# Side-chain preferences of a minibinder for phosphopantetheine adenylyltransferase

A phenylalanine projected from a target helix into the modelled binding site, near a strand whose backbone was open to pairing. The target was bacterial phosphopantetheine adenylyltransferase, an enzyme of coenzyme A biosynthesis, and its partner was a 64-residue minibinder. All complexes were computer models, and the binding outcomes were predicted from them rather than measured.

Target sequence: MRVALFPGSFDPFHNGHMEVVERGSRLFDKVVVAAMRNPQKASALFNLSERQELIEASVSHLDNVEIVALSTLVVNLAEEIGANVIIRGLRAVSDFENELQMAQMNRQLSGIDTIFIPTSSEYSFLASRLLREVASYGGNVSKMVPEPIANAILAKFRE

Starting binder: MVKIVKFRVVIVYPKGDELGEKYVEALKQLAEESSKGELSAESREEEIGDEVYTIFDIKRKVKS

Computed backbone of the complex, before any changes:
């Protein structure tokens, strides 16, 4: 059984992330989306529970996707759930150095490999930090995120 | 003193997809342009269904 682990903060989960999940769901028997606890971020848009619920709603059309919380090293979670690989999206060439360092670290810690899934140019500009900032000024990001998340962002900021 | 660290990454993309090919070339170029030979990569491709898997076996020199 081929299980892929997709870790991220997902605050918010956006269409670039959705593309990775959809591609992963076709490539693997199971995709586990791991929403990371981020205790150092004072400006979190959604708490961990909210992020899990919103991601679950966003991917409910996919039979083989599961959402979990991650509060430890990603490689420890991979071992616990029997994940064979970590999947990551690629949105810009400038991200390669950081992504390679992470892949190297995870390989050294546990032997797990990382698969990169390039995201389409339509979504390459999406960053959760930018989405949070734009939305906080009243910008409309509804076409950049799945519908459940668009609705939740609108509710959070009340025009 | 120099250590060699080996690891593998894979780029998976639809056959014929220009964006995926761009990232494959970017990684090859990153390895070639390593100014002190600190990164080297050998690659091979496998097609499985409509997807291309470009497998990079990477060696990185690190100071110990």
């Amino acid at each position: 059984m081929r299980v892929a682990l997709f870790p991220g903060s997902f605050d918010p989960f956006h269409n670039g992330h959705m593309e990775v999940v959809e591609r992963g769901s076709r490539l693997f028997d199971k995709v586990v989306v791991a929403a990371m606890r981020n205790p150092q971020k004072a400006s979190a848009l959604f708490n961990l529970s909210e992020r899990q619920e919103l991601i679950e709603a966003s991917v409910s059309h996919l039979d083989n996707v599961e959402i979990v919380a991650l509060s430890t090293l990603v490689v420890n979670l991979a071992e616990e759930i029997g994940a064979n690989v970590i999947i990551r999206g690629l949105r810009a060439v400038s991200d390669f150095e950081n992504e390679l360092q992470m892949a190297q670290m995870n390989r050294q810690l546990s032997g797990i490999d990382t698969i990169f899934i390039p995201t389409s140019s339509e979504y390459s500009f999406l960053a959760s930090r930018l989405l949070r900032e734009v939305a906080s000024y009243g910008g409309n990001v509804s076409k950049m995120v799945p519908e459940p998340i668009a609705n939740a962002i609108l509710a959070k900021f009340r025009e | 003193m120099v250590k060699i660290v080996k690891f593998r990454v894979v780029i998976v993309y639809p056959k014929g997809d220009e964006l995926g090919e761009k990232y494959v070339e970017a990684l090859k170029q990153l390895a070639e342009e390593s100014s002190k030979g600190e990164l080297s990569a050998e690659s091979r491709e496998e097609e499985i269904g409509d997807e291309v898997y470009t497998i990079f076996d990477i060696k990185r020199k690190v100071k110990s």

In the starting model, binder strand 1 paired with the target backbone at T114 and F116. Binder helix 1 lay against target F96, and binder strand 3 reached target R23 at one end and Q104 at the other. Each mutant was made from, and compared with, the current lead, meaning the best design up to that point.

## The paired strand and the pocket beside target F96

The first mutant, V10T with K28R, left predicted affinity about the same. Binder T10 kept the backbone hydrogen bonds to target T114 and F116 but gave up valine's contact with I115. Threonine is β-branched like valine, which probably helped preserve the strand. Binder position 28 had no steady contact as either lysine or arginine. The starting design remained the current lead.

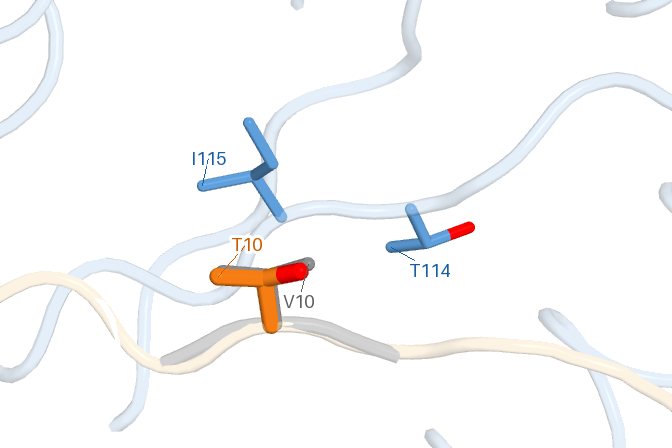
Binder V10T near target T114 and I115, with the old side chain in gray, the new one in orange and target residues in blue. Only one of the repeated predictions is pictured each time, with dashes for its possible hydrogen bonds; the text counts only contacts that most of the models share.

Combining V5S, P14E, Y23W and L30N decreased predicted affinity sharply. Binder Y23 had occupied a pocket formed by target L90, R91, A92, V93, F96 and P118, while binder V5 had met target Q104 and Q108, and binder P14 target R23. The mutant could not be placed reliably, so its contacts were unknown. Tryptophan may have crowded the pocket, but the polar substitutions could also have been responsible.

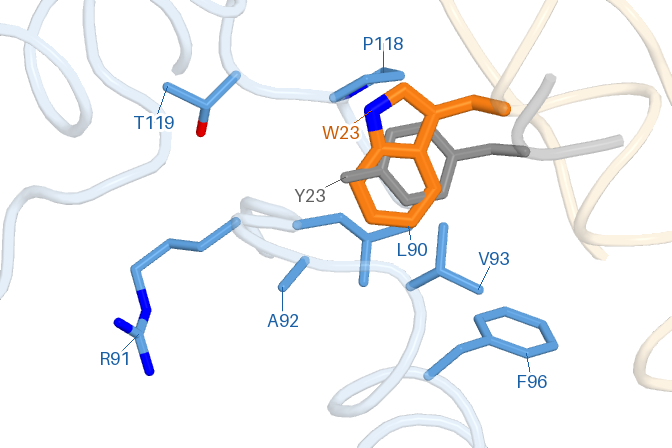
Binder Y23W among target L90, R91, A92, V93, F96 and P118.

With V2I and Y23M, predicted affinity decreased. Binder M23 still reached target L90, A92, F96 and P118, but lost R91, V93 and tyrosine's hydrogen bonds to the target backbone. Binder L19 gained target T119, while strand 1 lost contacts at positions 8 and 10. Since binder position 2 stayed clear of the target, a plausible explanation was that a flexible chain filled the pocket less well than a ring.

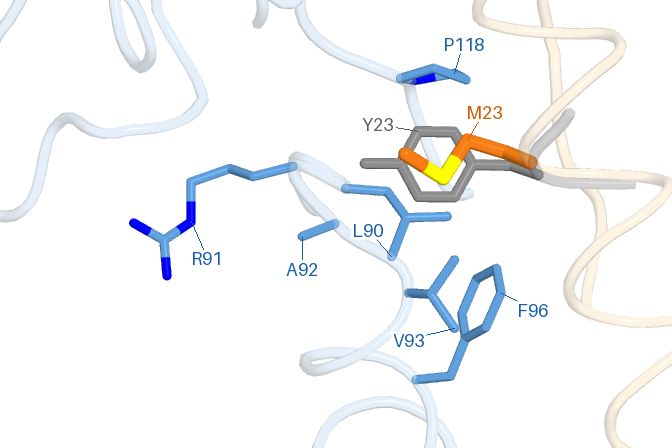
Binder Y23M with target L90, R91, A92, V93, F96 and P118.

Pairing V10T with Y23F increased predicted affinity. Binder F23 touched the same pocket residues as tyrosine, without the hydrogen bonds to the backbone of target R91 and A92. Binder T10 again preserved the pairing, and binder R8 lost target D113. Because V10T had appeared in a neutral mutant, Y23F was the likelier cause; the hydroxyl's bonds may not have repaid the cost of taking it out of water. Both substitutions entered the current lead.

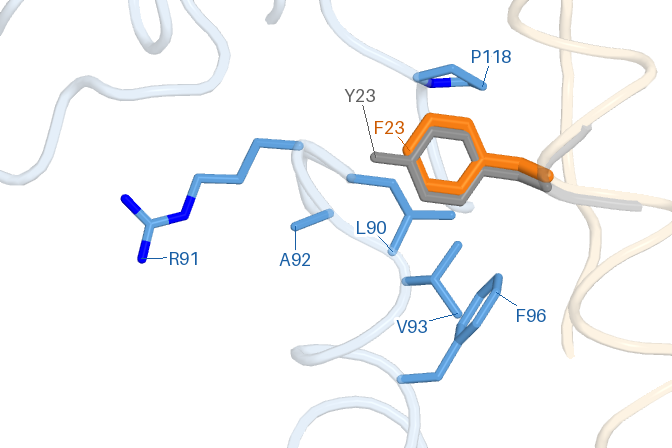
Binder Y23F beside target R91, A92, F96 and P118.

## The face around target E97, L100 and F116

Predicted affinity decreased greatly for L27Y with R60Y. Binder L27 had rested against target F96, and binder R60 had formed a salt bridge with target E97 and a hydrogen bond with Q104. No dependable arrangement emerged for the mutant. Added bulk at position 27 and lost charge at position 60 were both possible causes.

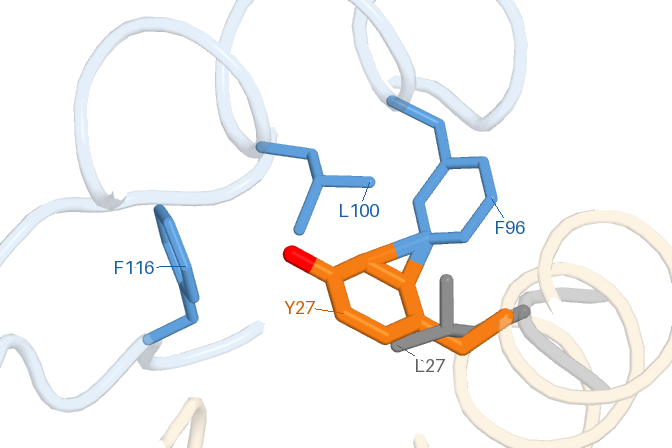
Binder L27Y near target F96, L100 and F116.

I11F alone caused a large decrease in predicted affinity. Binder F11 retained target L90, F96 and F116 but lost P118. Elsewhere, binder P14, F23 and A26 parted from target R23, R91 and V93, respectively. These scattered losses suggested that the larger ring pushed the binder out of position, despite being hydrophobic like isoleucine.

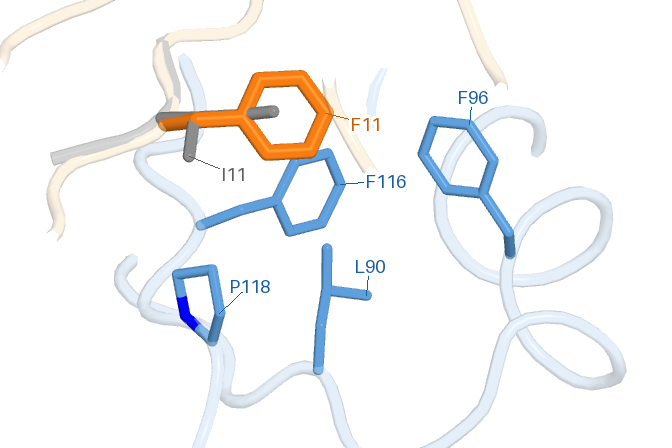
Binder I11F among target L90, F96, F116 and P118.

The single substitution L30H increased predicted affinity. Leucine had only grazed target F96, E97 and L100, whereas histidine lay against F96 and hydrogen-bonded to E97. Binder L27 also gained contact with target L100. A ring with polar nitrogens appeared to suit this boundary between aromatic and acidic side chains, and H30 was carried forward in the current lead.

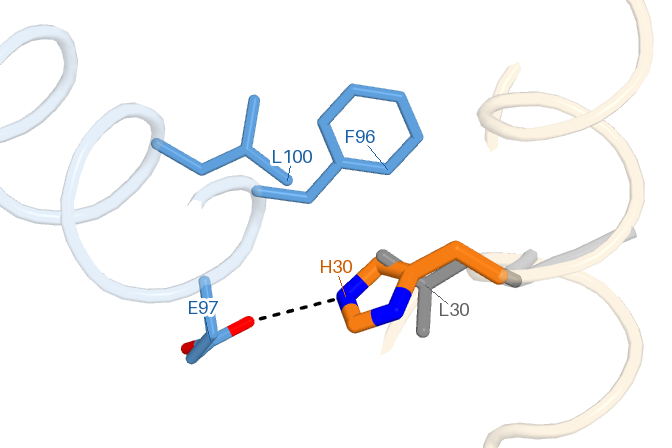
Binder L30H beside target F96, E97 and L100.

## The strand edges and the helix contacts

A mutant carrying K6P, L19V, E51F and V52T showed a steep decrease in predicted affinity. Binder F51 added target R26 to its contact with target L27, and the binder gained contacts with target V93 and L100. However, binder V19 only skimmed the target loop at S120, binder V5 lost target Q104 and Q108, and binder T10 lost its backbone bond to target T114. Proline lacks an amide hydrogen and fits strands poorly, so K6P may have distorted strand 1, although it was not tested alone.

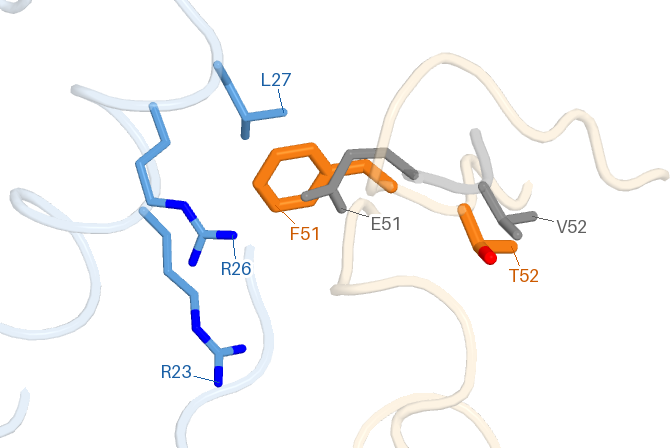
Binder E51F and V52T with target R23, R26 and L27.

Together, F23A and H30L decreased predicted affinity markedly. Alanine scarcely reached the pocket that binder F23 had filled. Binder L30 touched target E97 but could not replace histidine's hydrogen bond, and binder R60 lost its salt bridge to the same residue. Binder I11 exchanged target L90 for F96. Both the emptied pocket and the missing polar bonds probably contributed.

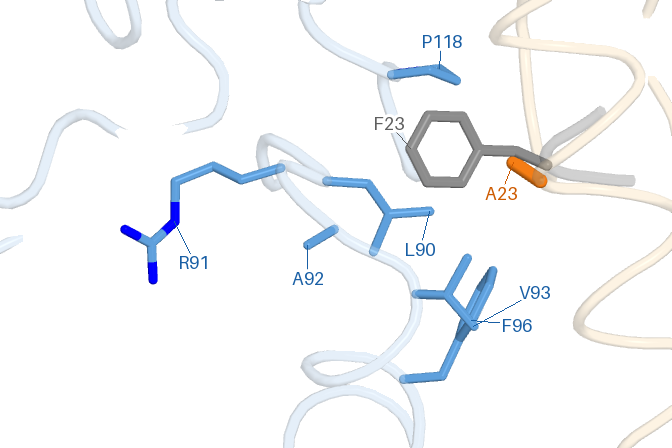
Binder F23A among target L90, R91, A92, V93, F96 and P118.

Predicted affinity was essentially unchanged by E21L, F23H, H30F and I58L. Binder H23 touched less of the pocket than phenylalanine but hydrogen-bonded to the backbone of target L90 and R91. Binder F30 made the opposite trade, losing a hydrogen bond while spreading across target F96, E97 and L100. Binder position 21 stayed off the interface, and position 58 remained marginal. Either both sites tolerated another ring or opposing effects cancelled, and the current lead was retained.

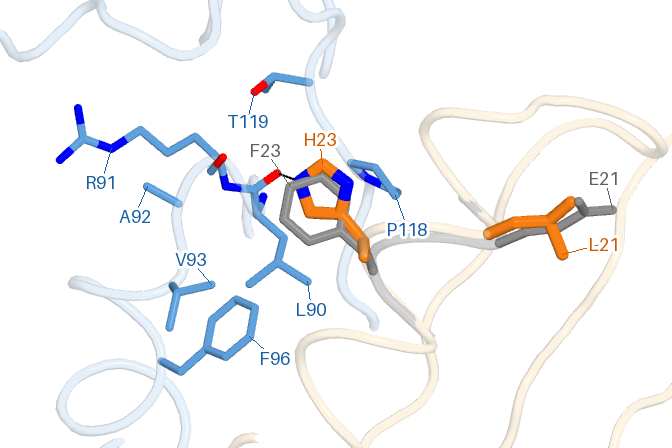
Binder F23H and E21L, shown with target L90, R91, F96 and P118.

R8Y with I11M produced a large decrease in predicted affinity. Binder Y8 made fuller contact with target R107, but binder M11 kept only target P118, losing L90 and F116. Binder V5 and A26 also lost target Q108 and V93, respectively. Taken with I11F, this suggested that position 11 depended on isoleucine's compact, branched shape.

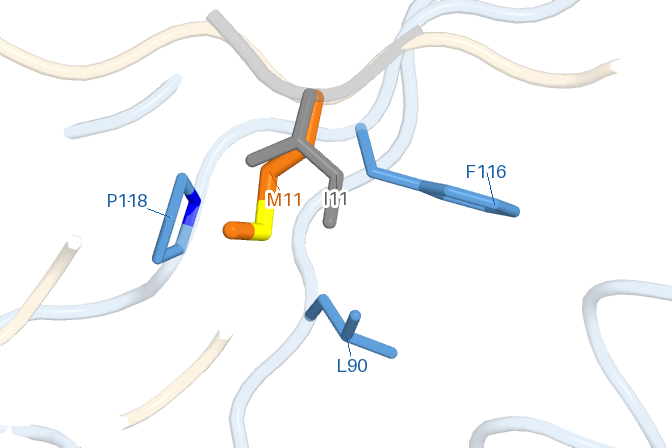
Binder I11M near target L90, F116 and P118.

## The flanks at target Q104 and R23

When K6W was combined with R60H, predicted affinity decreased strongly. Binder K6 had been peripheral, brushing target R107 and Q108, whereas binder R60 had bonded to target E97 and Q104. The mutant's placement was too uncertain to assign contacts. Histidine, shorter than arginine and mostly uncharged, may have failed to span those partners, though an effect of K6W could not be excluded.

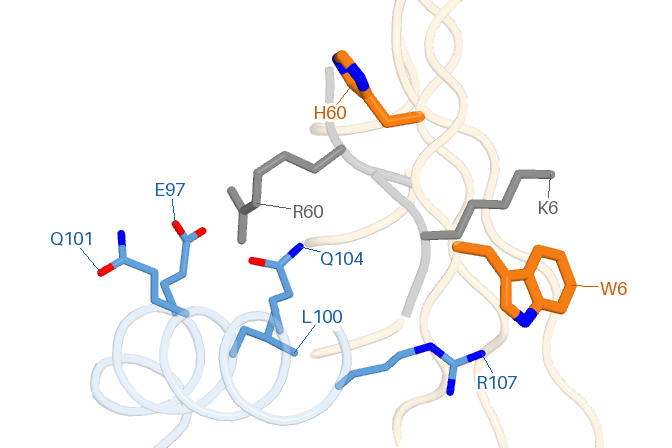
Binder R60H and K6W with target E97, L100, Q101, Q104 and R107.

The combination of S35P, E51W, Y53W and I58L increased predicted affinity. Binder E51 had contacted only target L27 in the current lead, while W51 covered target R23, R26 and L27. Binder W53 settled against target L27 and I115, where tyrosine had made only glancing contact with the leucine. Broad indole rings can cover both hydrophobic residues and arginine side chains, which may explain the gain. Binder P35 made no steady contact and L58 remained marginal, but no substitution was isolated. All four passed into the current lead.

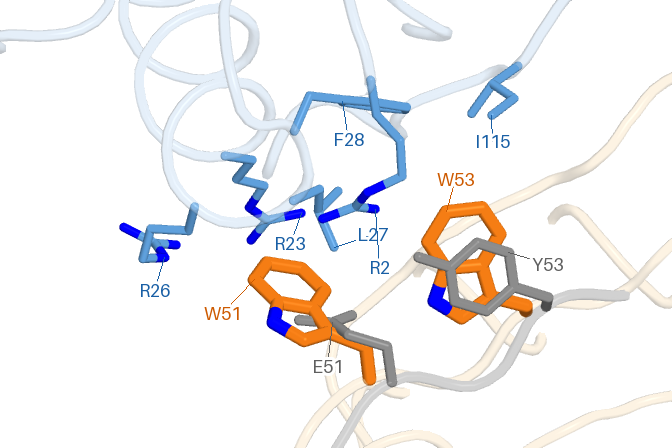
Binder E51W and Y53W beside target R23, R26, L27, F28 and I115.

A large decrease in predicted affinity followed V5A, R8M, Y13N and R60E. Binder A5 lost target Q104 and Q108, binder N13 lost target P118, and binder E60 lost the bonds to target E97 and Q104. Binder M8 stayed peripheral, while the unchanged binder residues F7 and I11 also shed contacts. Repulsion from target E97 and smaller side chains along strand 1 could each have loosened the interface.

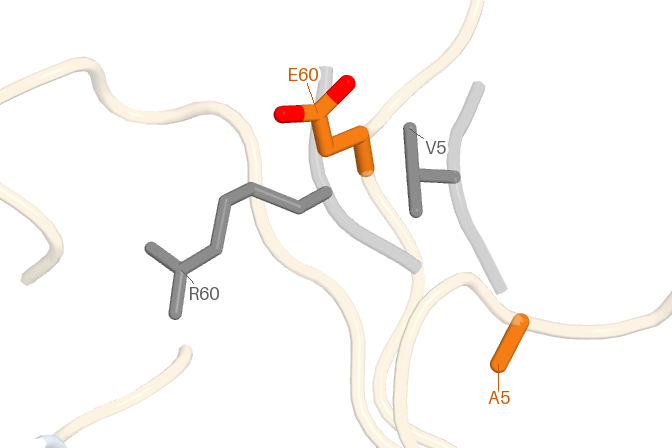
Binder R60E and V5A, with the old binder laid onto the new pose.

P14Y with H30N decreased predicted affinity. Binder Y14 kept the contact with target R23 and added a hydrogen bond to R26, but binder N30 no longer engaged target F96 or E97. Polarity without a ring seemed insufficient at position 30, although removing the rigid proline might also have carried a cost.

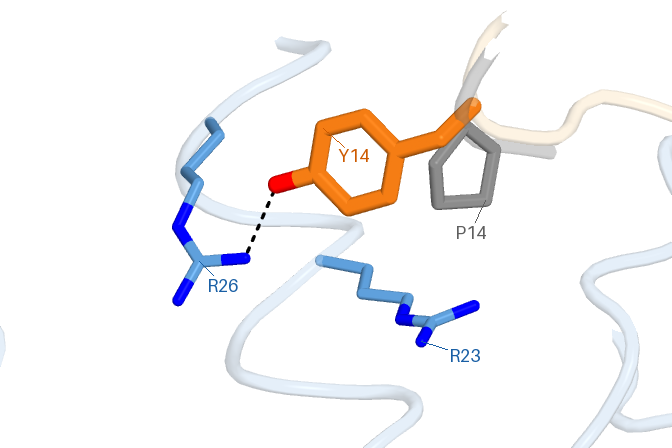
Binder P14Y near target R23 and R26.

For F7Y with L27Y, predicted affinity decreased sharply. Binder Y7 kept target Q104 but lost L100 and R107, whereas binder Y27 retained leucine's contacts with target F96 and L100. Binder I11 also lost target L90 and F116. Either the added hydroxyl at position 7 or the bulk at position 27 may have shifted the hydrophobic center of the interface.

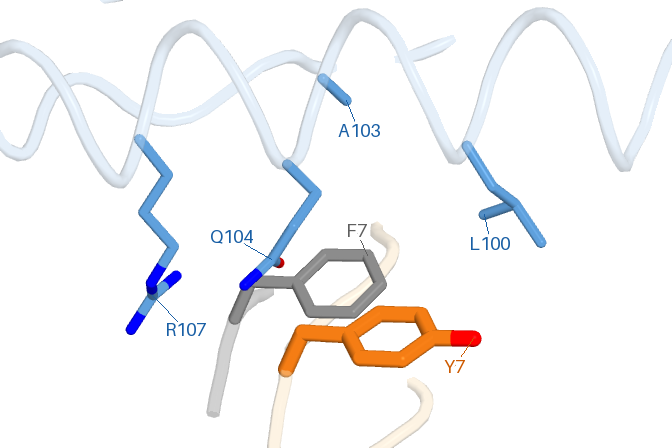
Binder F7Y among target L100, A103, Q104 and R107.

## The whole interface

The best design overall carried V10T, Y23F, L30H, S35P, E51W, Y53W and I58L. Its predicted affinity was far higher than that of the starting binder, and its interface was modelled with confidence.

Final binder: MVKIVKFRVTIVYPKGDELGEKFVEALKQHAEESPKGELSAESREEEIGDWVWTIFDLKRKVKS

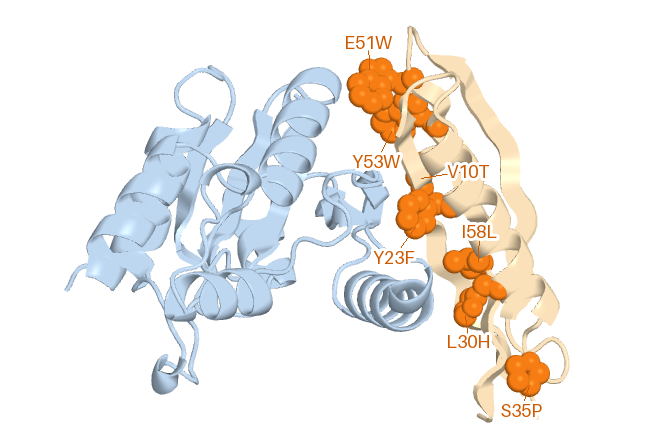
The final complex, with the target in pale blue, the binder in pale orange and side chains that differ from the start as orange spheres.

The predictions favored a binder whose positions 10 and 12 paired with the target backbone at T114 and F116, with valine or threonine tolerated at 10. Beside that strand, they favored isoleucine at binder position 11 and a modest aromatic ring at 23, with phenylalanine apparently preferred to tyrosine. Histidine at binder position 30 suited target F96 and E97, although a mutant with histidine at 23 and phenylalanine at 30 fared similarly. On the flanks, the favored design placed tryptophans at binder positions 51 and 53 over the patch around target L27, and arginine at binder position 60 between target E97 and Q104.

The clearest substitution to avoid was phenylalanine at binder position 11. On evidence from combined substitutions, the predictions also disfavored methionine there, removing the ring at binder position 23 or 30, putting proline at 6, shrinking V5, replacing R60, or introducing tyrosine at 7 or 27. New contacts at the rim did not raise predicted affinity when the strand pairing or central contacts were lost along with them.